The target is a DUF393 domain-containing protein from a Rhodospirillaceae bacterium.

Target sequence: MEKTCETVTYYNGACPVCRAGIAQTRRQAEAKGADGMAWIDVSQDPGVLDPLGLQLDPVKKRLHVLDADGTMQIGVDAAITLWRAIPGQGWKARVVSTPGIYHLGRLWYDHVLAPALFWWNRRNGR

Starting nanobody, numbered sequentially along the chain: QVKLQESGGGLVQPGGSLRLSCASSVPISSFLATGWYRQAPGKQRELVAGIFRGGTTNYADSVKGRFTISRDDAKNTVFLQMNSLTTEDTAVYYCNAYAVYSDEAYQYWGQGTQVTVSS

A model of the two together, with the target as the first chain:
């Protein structure tokens, strides 16, 4: 293997909800023959984040995806990036990227979903 | 096998400049990120500057505005331009490359080059 993966997802594998969502997305990517994608569980080896200049808690709070251009995409943008990278999923990226939907999705993700999952996981030692 | 070789270190007076080079035995476009770390005596190795494959850069707060990372894919070389050096910048500087294969992250390191800022 001489070429790095082009789209890399960093997720909290200790979070059951997060792990289940990533597992589903990974299955969809594999079913469509998407290549160059990798899925890294940061809960077991947070040191993988050091070269990226990232801290563990922000990555546990919101999904982080390094896209093919080398830009770190976070939260809703990370989800959009994954949908664009998986054949047949691009329509989801277009829908969520619609200005009204995008802003509502960001507000919900950043202020409801991510904080709730983060605190739930903290209460359970995750 | 990936090999990284630093060059350009040396002794320089405060306020001076140096340009570090890191030559790679493989195309640097094959990594997700490349960058520079430094380790001063008695301290832990710290990230100085990084550049992602797409060109996005990041810098430690202590070097922002003074150091510039760049890359030349044709020469398989990553550069660190260090300006306005102070004695606090004295350290061994290491080239680093970061890649991901089969859901695992890998780091590759050079041998390091000494930078000494002294009057």

Every structure and change in binding described here is a computer prediction, not a measurement.

What happens when the starting nanobody, the initial template, takes S30P, Y101T and D103N?

It ranks worse, and the edits are dropped. In CDR3, N103 keeps only a hydrogen bond to target R26, where D103 makes a salt bridge and also holds target W39. T101 reaches target E2 but loses the tyrosine's packing against K3 and T4, while position 30 in CDR1 stays peripheral. Either CDR3 loss could contribute.

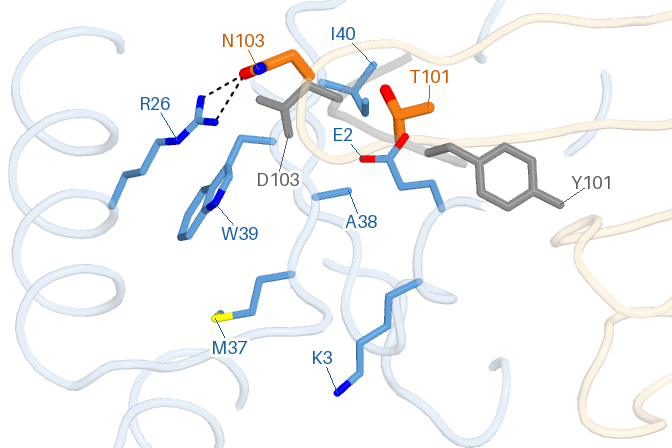
Y101T and D103N near target E2, K3, R26 and W39, with old side chains gray, new ones orange and target residues blue. Only one of the repeated predictions is pictured each time, with dashes for its possible hydrogen bonds; some don't hold up in repeat predictions, and the text doesn't count them.

How does Y98K fare together with E104A?

The pair comes out far behind in the prediction. The template's Y98 hydrogen-bonds to target Y10 and the V48 backbone and lies against P51 and L52, whereas binder E104 has no lasting contact. The variant cannot be placed reliably on the target, so blaming the lost tyrosine is an inference.

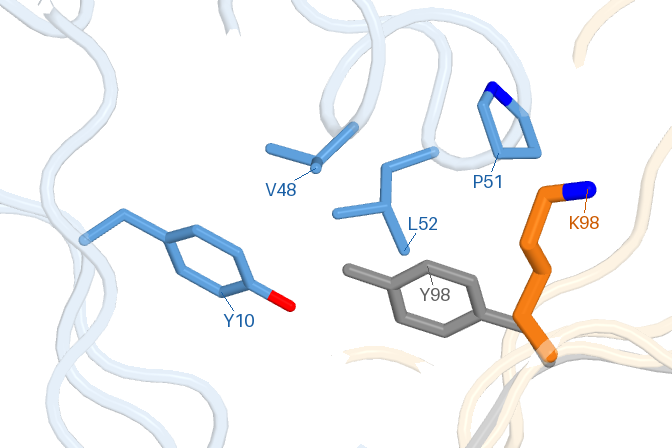
Y98K beside target Y10, V48, P51 and L52.

What does S30R do by itself?

The ranking hardly moves, and the template stays. S30 only grazes target E2 and T4, while the longer arginine rests against target M1 and hydrogen-bonds to its backbone. Chain ends are often mobile, which may make this contact worth little.

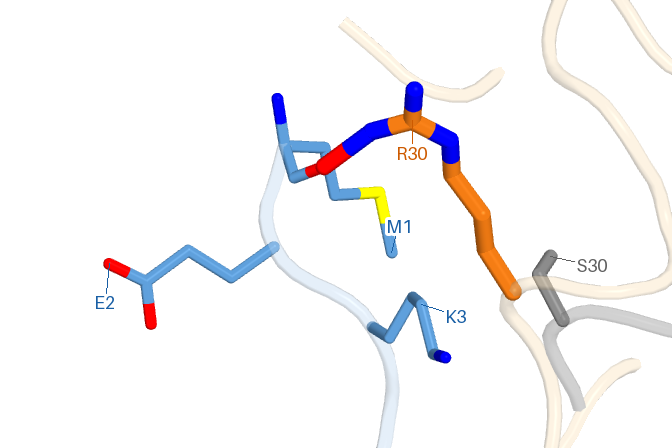
S30R near target M1, E2 and K3.

Where do L32H, T56R and Y101R leave the design?

About level with the template, so none is kept. H32 preserves the leucine's contacts with target T4 and L66, adding V8 and a hydrogen bond to the C5 backbone. R56 in CDR2 remains marginal, and R101 loses the tyrosine's contact with target T4. Gains and losses may cancel.

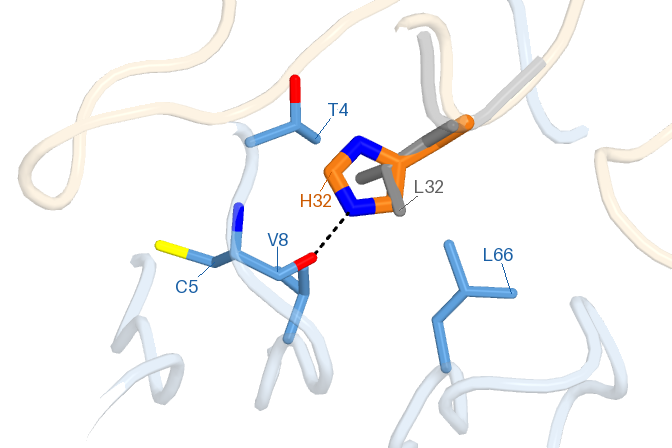
L32H among target T4, C5, V8 and L66.

What comes of combining N96W, Y98M and Y101M?

This trial ranks worse. W96 settles against target P51, and M101 covers the same residues as the tyrosine it replaces. M98, however, cannot make Y98's hydrogen bonds and merely brushes target L52. That is the likeliest cost, although binder D103 also lets go of target W39.

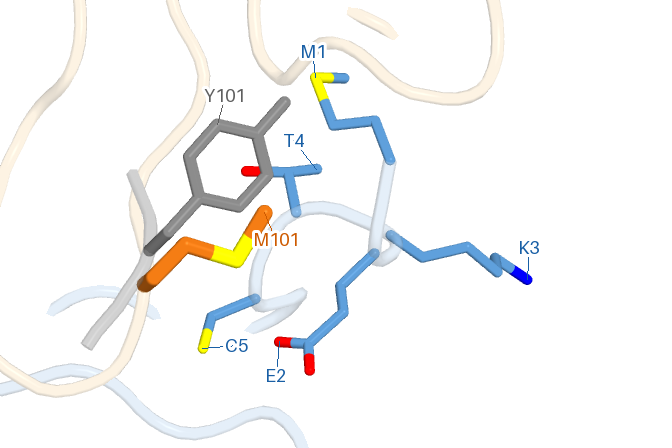
Y101M alongside target residues M1 through C5.

Does F31G change the ranking?

Not appreciably, and the template keeps F31. Phenylalanine and glycine both make only glancing contact with target T4, so this CDR1 ring appears to add little to the interface.

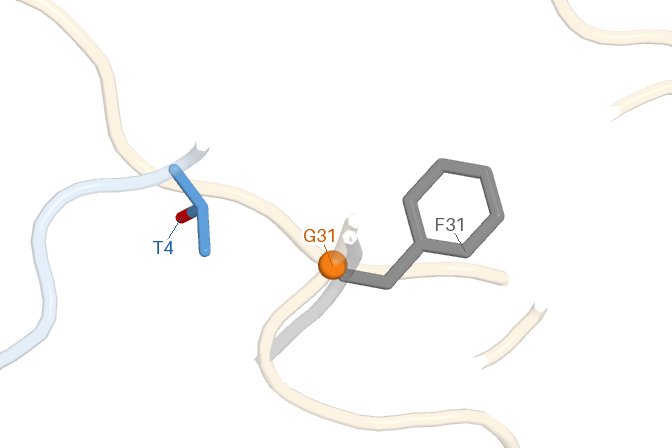
F31G next to target T4.

How does the template respond to Y98A with D103N?

The variant comes out behind. A98 still meets target P51 but gives up L52 and the hydrogen bonds to Y10 and V48. Neutral N103 retains the bond to the target's W39 backbone but lacks the R26 salt bridge. The edits are not separated, though the result fits the earlier setbacks on replacing Y98.

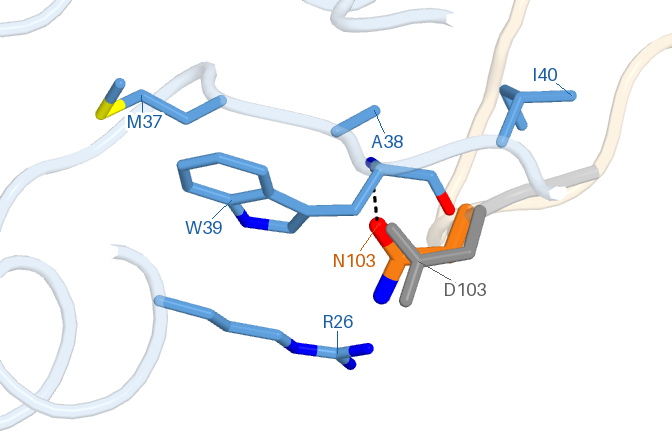
D103N near target R26, A38 and W39.

And if S102D is paired with D103L?

The result is roughly a tie, and neither edit is carried forward. L103 forfeits the salt bridge but lies against target R26 and W39. D102 forms a backbone hydrogen bond with target W39, where S102 has no stable contact. The salt bridge thus seems replaceable, perhaps because packing and backbone pairing compensate.

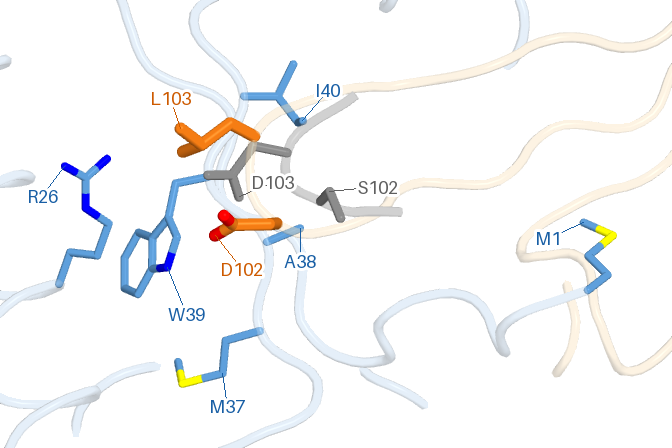
S102D and D103L by target R26 and the strand from M37 to I40.

What is the effect of R53K alone?

It ranks about the same, leaving the template unchanged. The CDR2 arginine skims the target loops around T4 and D69, while lysine forms a salt bridge with target E6. Charge pairs on a surface often barely repay the cost of shedding water, which may apply here.

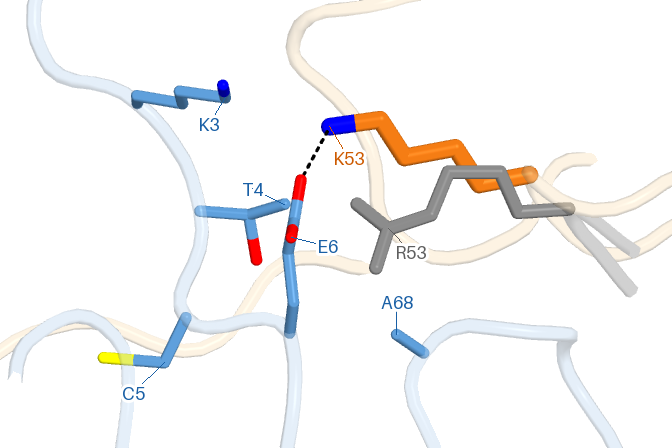
R53K near target T4, C5, E6 and A68.

Where does L32N land?

It comes out ahead in the prediction and becomes the template. Leucine leans on target T4 and L66, whereas asparagine's amide hydrogen-bonds to the target's C5 backbone. Binder S30 and R53 gain hydrogen bonds to target T4 as V100 loses its own. A small polar side chain plausibly suits the backbone of this target loop.

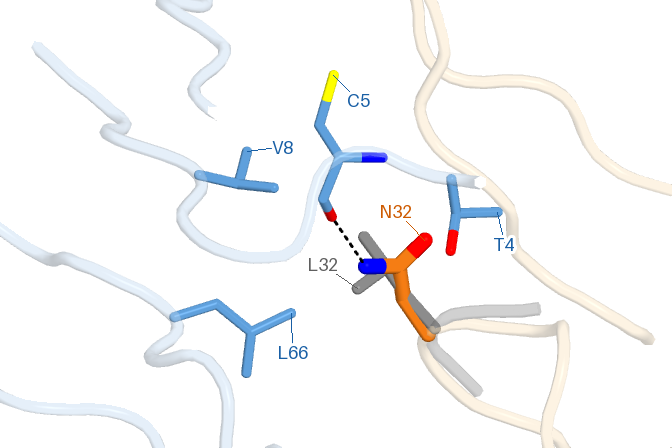
L32N with target T4, C5, V8 and L66.

With N32 in place, what does A105L do?

The design ranks far worse, so alanine stays. Both side chains contact target V48, but with leucine present, binder Y98 loses its hydrogen bonds to target Y10 and V48, and binder S30 its bond to T4. The extra bulk probably pushes the tyrosine out of position.

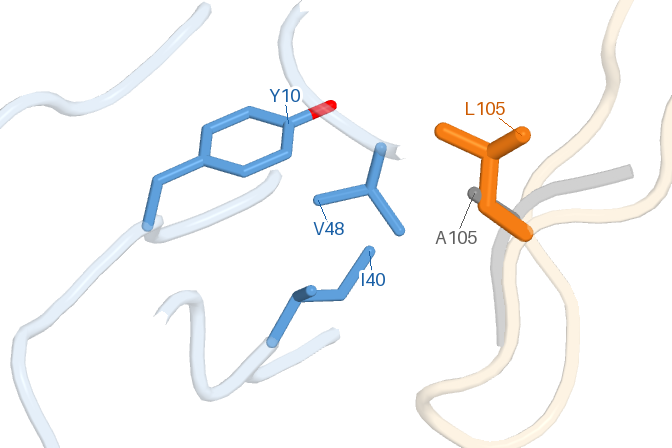
A105L beside target Y10, I40 and V48.

How do N58F and S102K compare with the template?

They rank better, and both are kept. N58 in CDR2 scarcely reaches target L52, but phenylalanine spreads over P51, L52 and G53, a largely nonpolar patch suited to a ring. Position 102 only brushes target C5 before and after. The contacts point to F58, although neither edit is tested alone and other CDR2 contacts shift, with binder F52 moving from target G70 to M72.

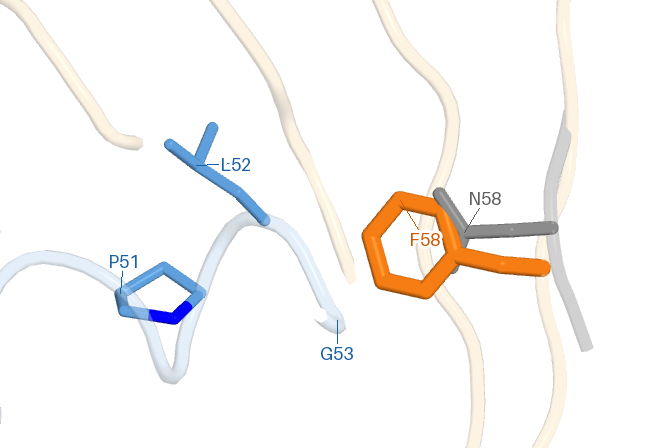
N58F by target P51, L52 and G53.

What follows from N32Y, F52N and K102S?

The design falls far behind, and the edits are discarded. F52 sits against the target's hydrophobic L52, L66 and M72, and asparagine exchanges all that for a hydrogen bond to the G70 backbone. Y32 leaves target C5 and L66 for I40, while position 102 has little contact to lose. Losing the F52 ring is a plausible cause, as is the added bulk at 32.

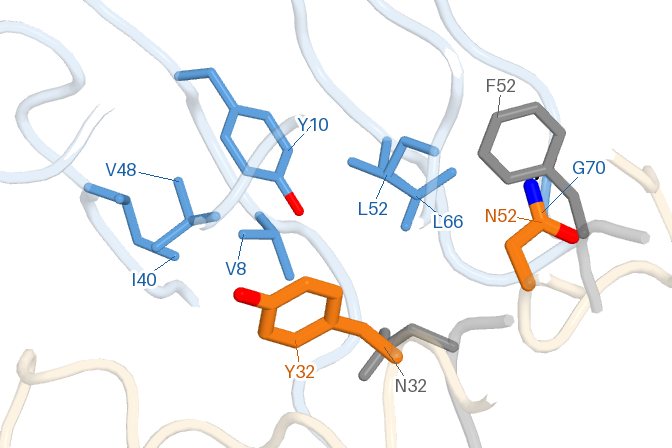
N32Y and F52N among target I40, L52, L66 and G70.

What about A33V, R53K and A99K together?

This combination ranks better and is the new template. K53 keeps the arginine's contact with target G70 and its bond to the A68 backbone, adding packing against C5 and D69. Binder G54 regains a backbone bond to target D69 and K102 gains one to E6, though N32 loses its bond to C5. V33 and K99 hardly touch the target. Since R53K alone is neutral on the starting template, the gain cannot be assigned to it.

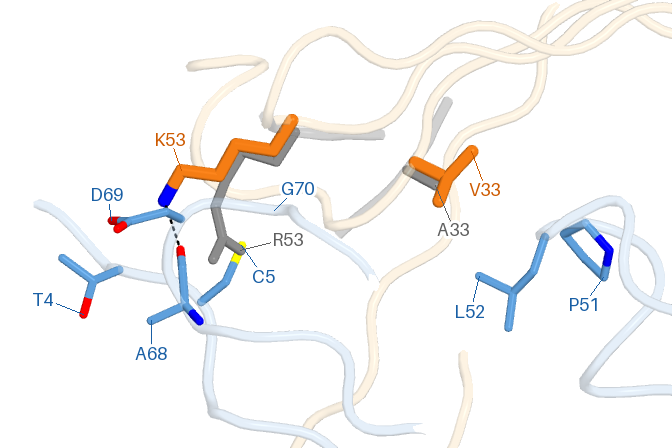
R53K and A33V with target C5, P51, L52, A68, D69 and G70.

How does a trial of K53R, Y98L and Q107F turn out?

It ranks far worse. L98 preserves packing against target P51 and L52 but has no hydroxyl for bonding to Y10 and V48. F107 adds contact with target V48, while R53 gives up the lysine's packing on C5 and D69. Binder G54 and K102 also lose their newly gained backbone bonds. Added nonpolar contact apparently does not cover these losses.

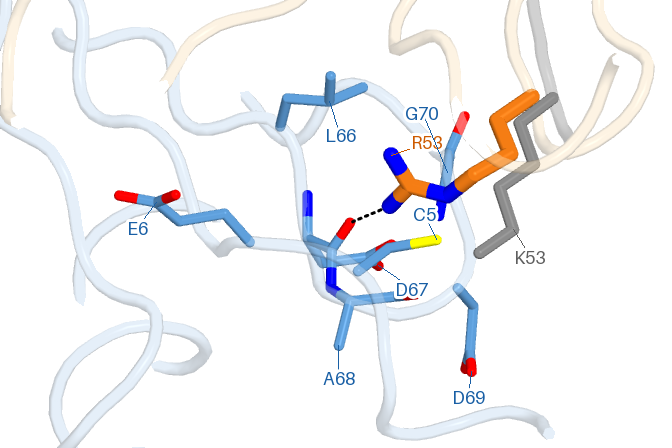
K53R near target C5 and the stretch from D67 to G70.

What do G54A, V100I and D103Y bring?

They come out far behind in the prediction. A54 adds packing against target G70 and T71, and I100 reaches target Y10. Y103 lies on target R26 and W39 and hydrogen-bonds to E30. The R26 salt bridge and the bonds to the target's W39 and G70 backbones disappear, but given the gains, the contacts do not readily explain so large a drop.

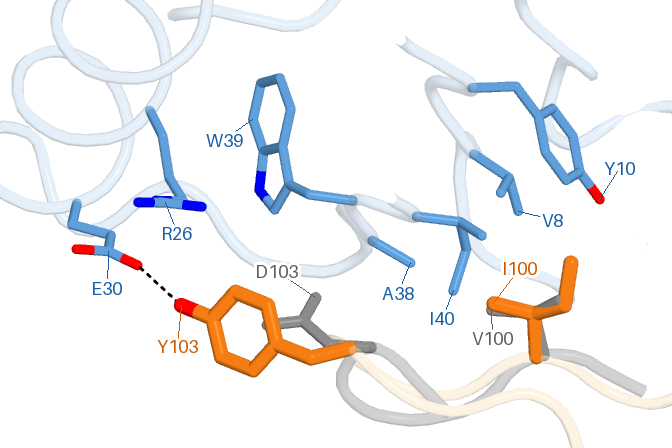
V100I and D103Y among target V8, Y10, R26, E30, W39 and I40.

Where do N32T and Y101W rank?

Far worse than the template, which stands. T32 touches target L66 as asparagine does, and W101 covers target K3, T4 and C5, where Y101 now only grazes E6. Meanwhile CDR2 loosens: F52, K53 and G54 lose contacts with target M72, D69 and G70, respectively. The edits may shift the binder away from that patch, but their shares are unknown.

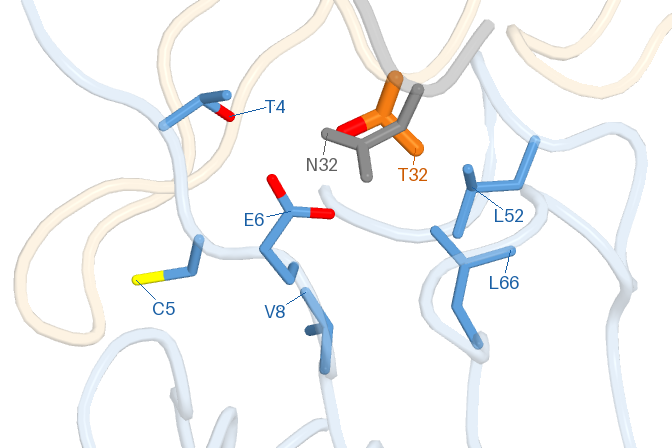
N32T near target T4, C5, V8 and L66.

Which design comes out best overall?

The template carrying L32N, A33V, R53K, N58F, A99K and S102K. It ranks far better than the start, and its interface is predicted with confidence.

Its sequence: QVKLQESGGGLVQPGGSLRLSCASSVPISSFNVTGWYRQAPGKQRELVAGIFKGGTTFYADSVKGRFTISRDDAKNTVFLQMNSLTTEDTAVYYCNAYKVYKDEAYQYWGQGTQVTVSS

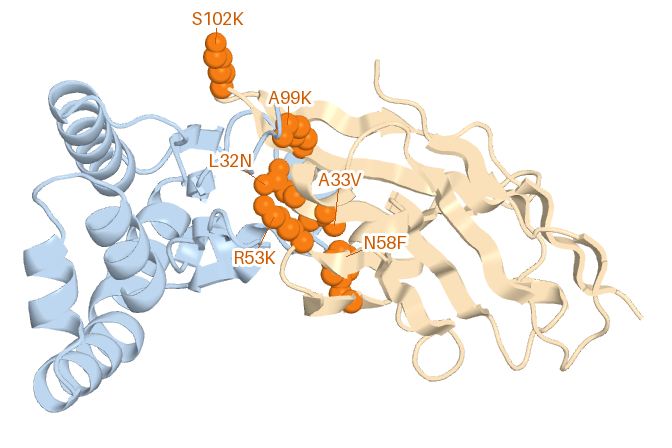
The final complex, with the target pale blue, the binder pale orange and side chains that differ from the start as orange spheres.

What does this target want from a binder?

The predictions favor aromatic rings on its nonpolar surface: binder F52 against target L52, L66 and M72, F58 against target L52 and G53, and Y98 against target P51 and L52. That tyrosine also hydrogen-bonds to target Y10 and V48, and every trial replacing it ranks worse, though always alongside other edits.

Around these rings, they favor a small polar asparagine at binder position 32, K53 and G54 along the target's A68 to G70 turn, V100 against target V8 and I40, and Q107 against target P51. Binder D103 suits target R26 and W39, although leucine is tolerated there together with D102.

They disfavor enlarging A105 to leucine, and combinations that remove the F52 ring or loosen CDR2 while adding bulk to CDR3. Extra contacts alone do not ensure stronger predicted binding, especially when established hydrogen bonds are lost.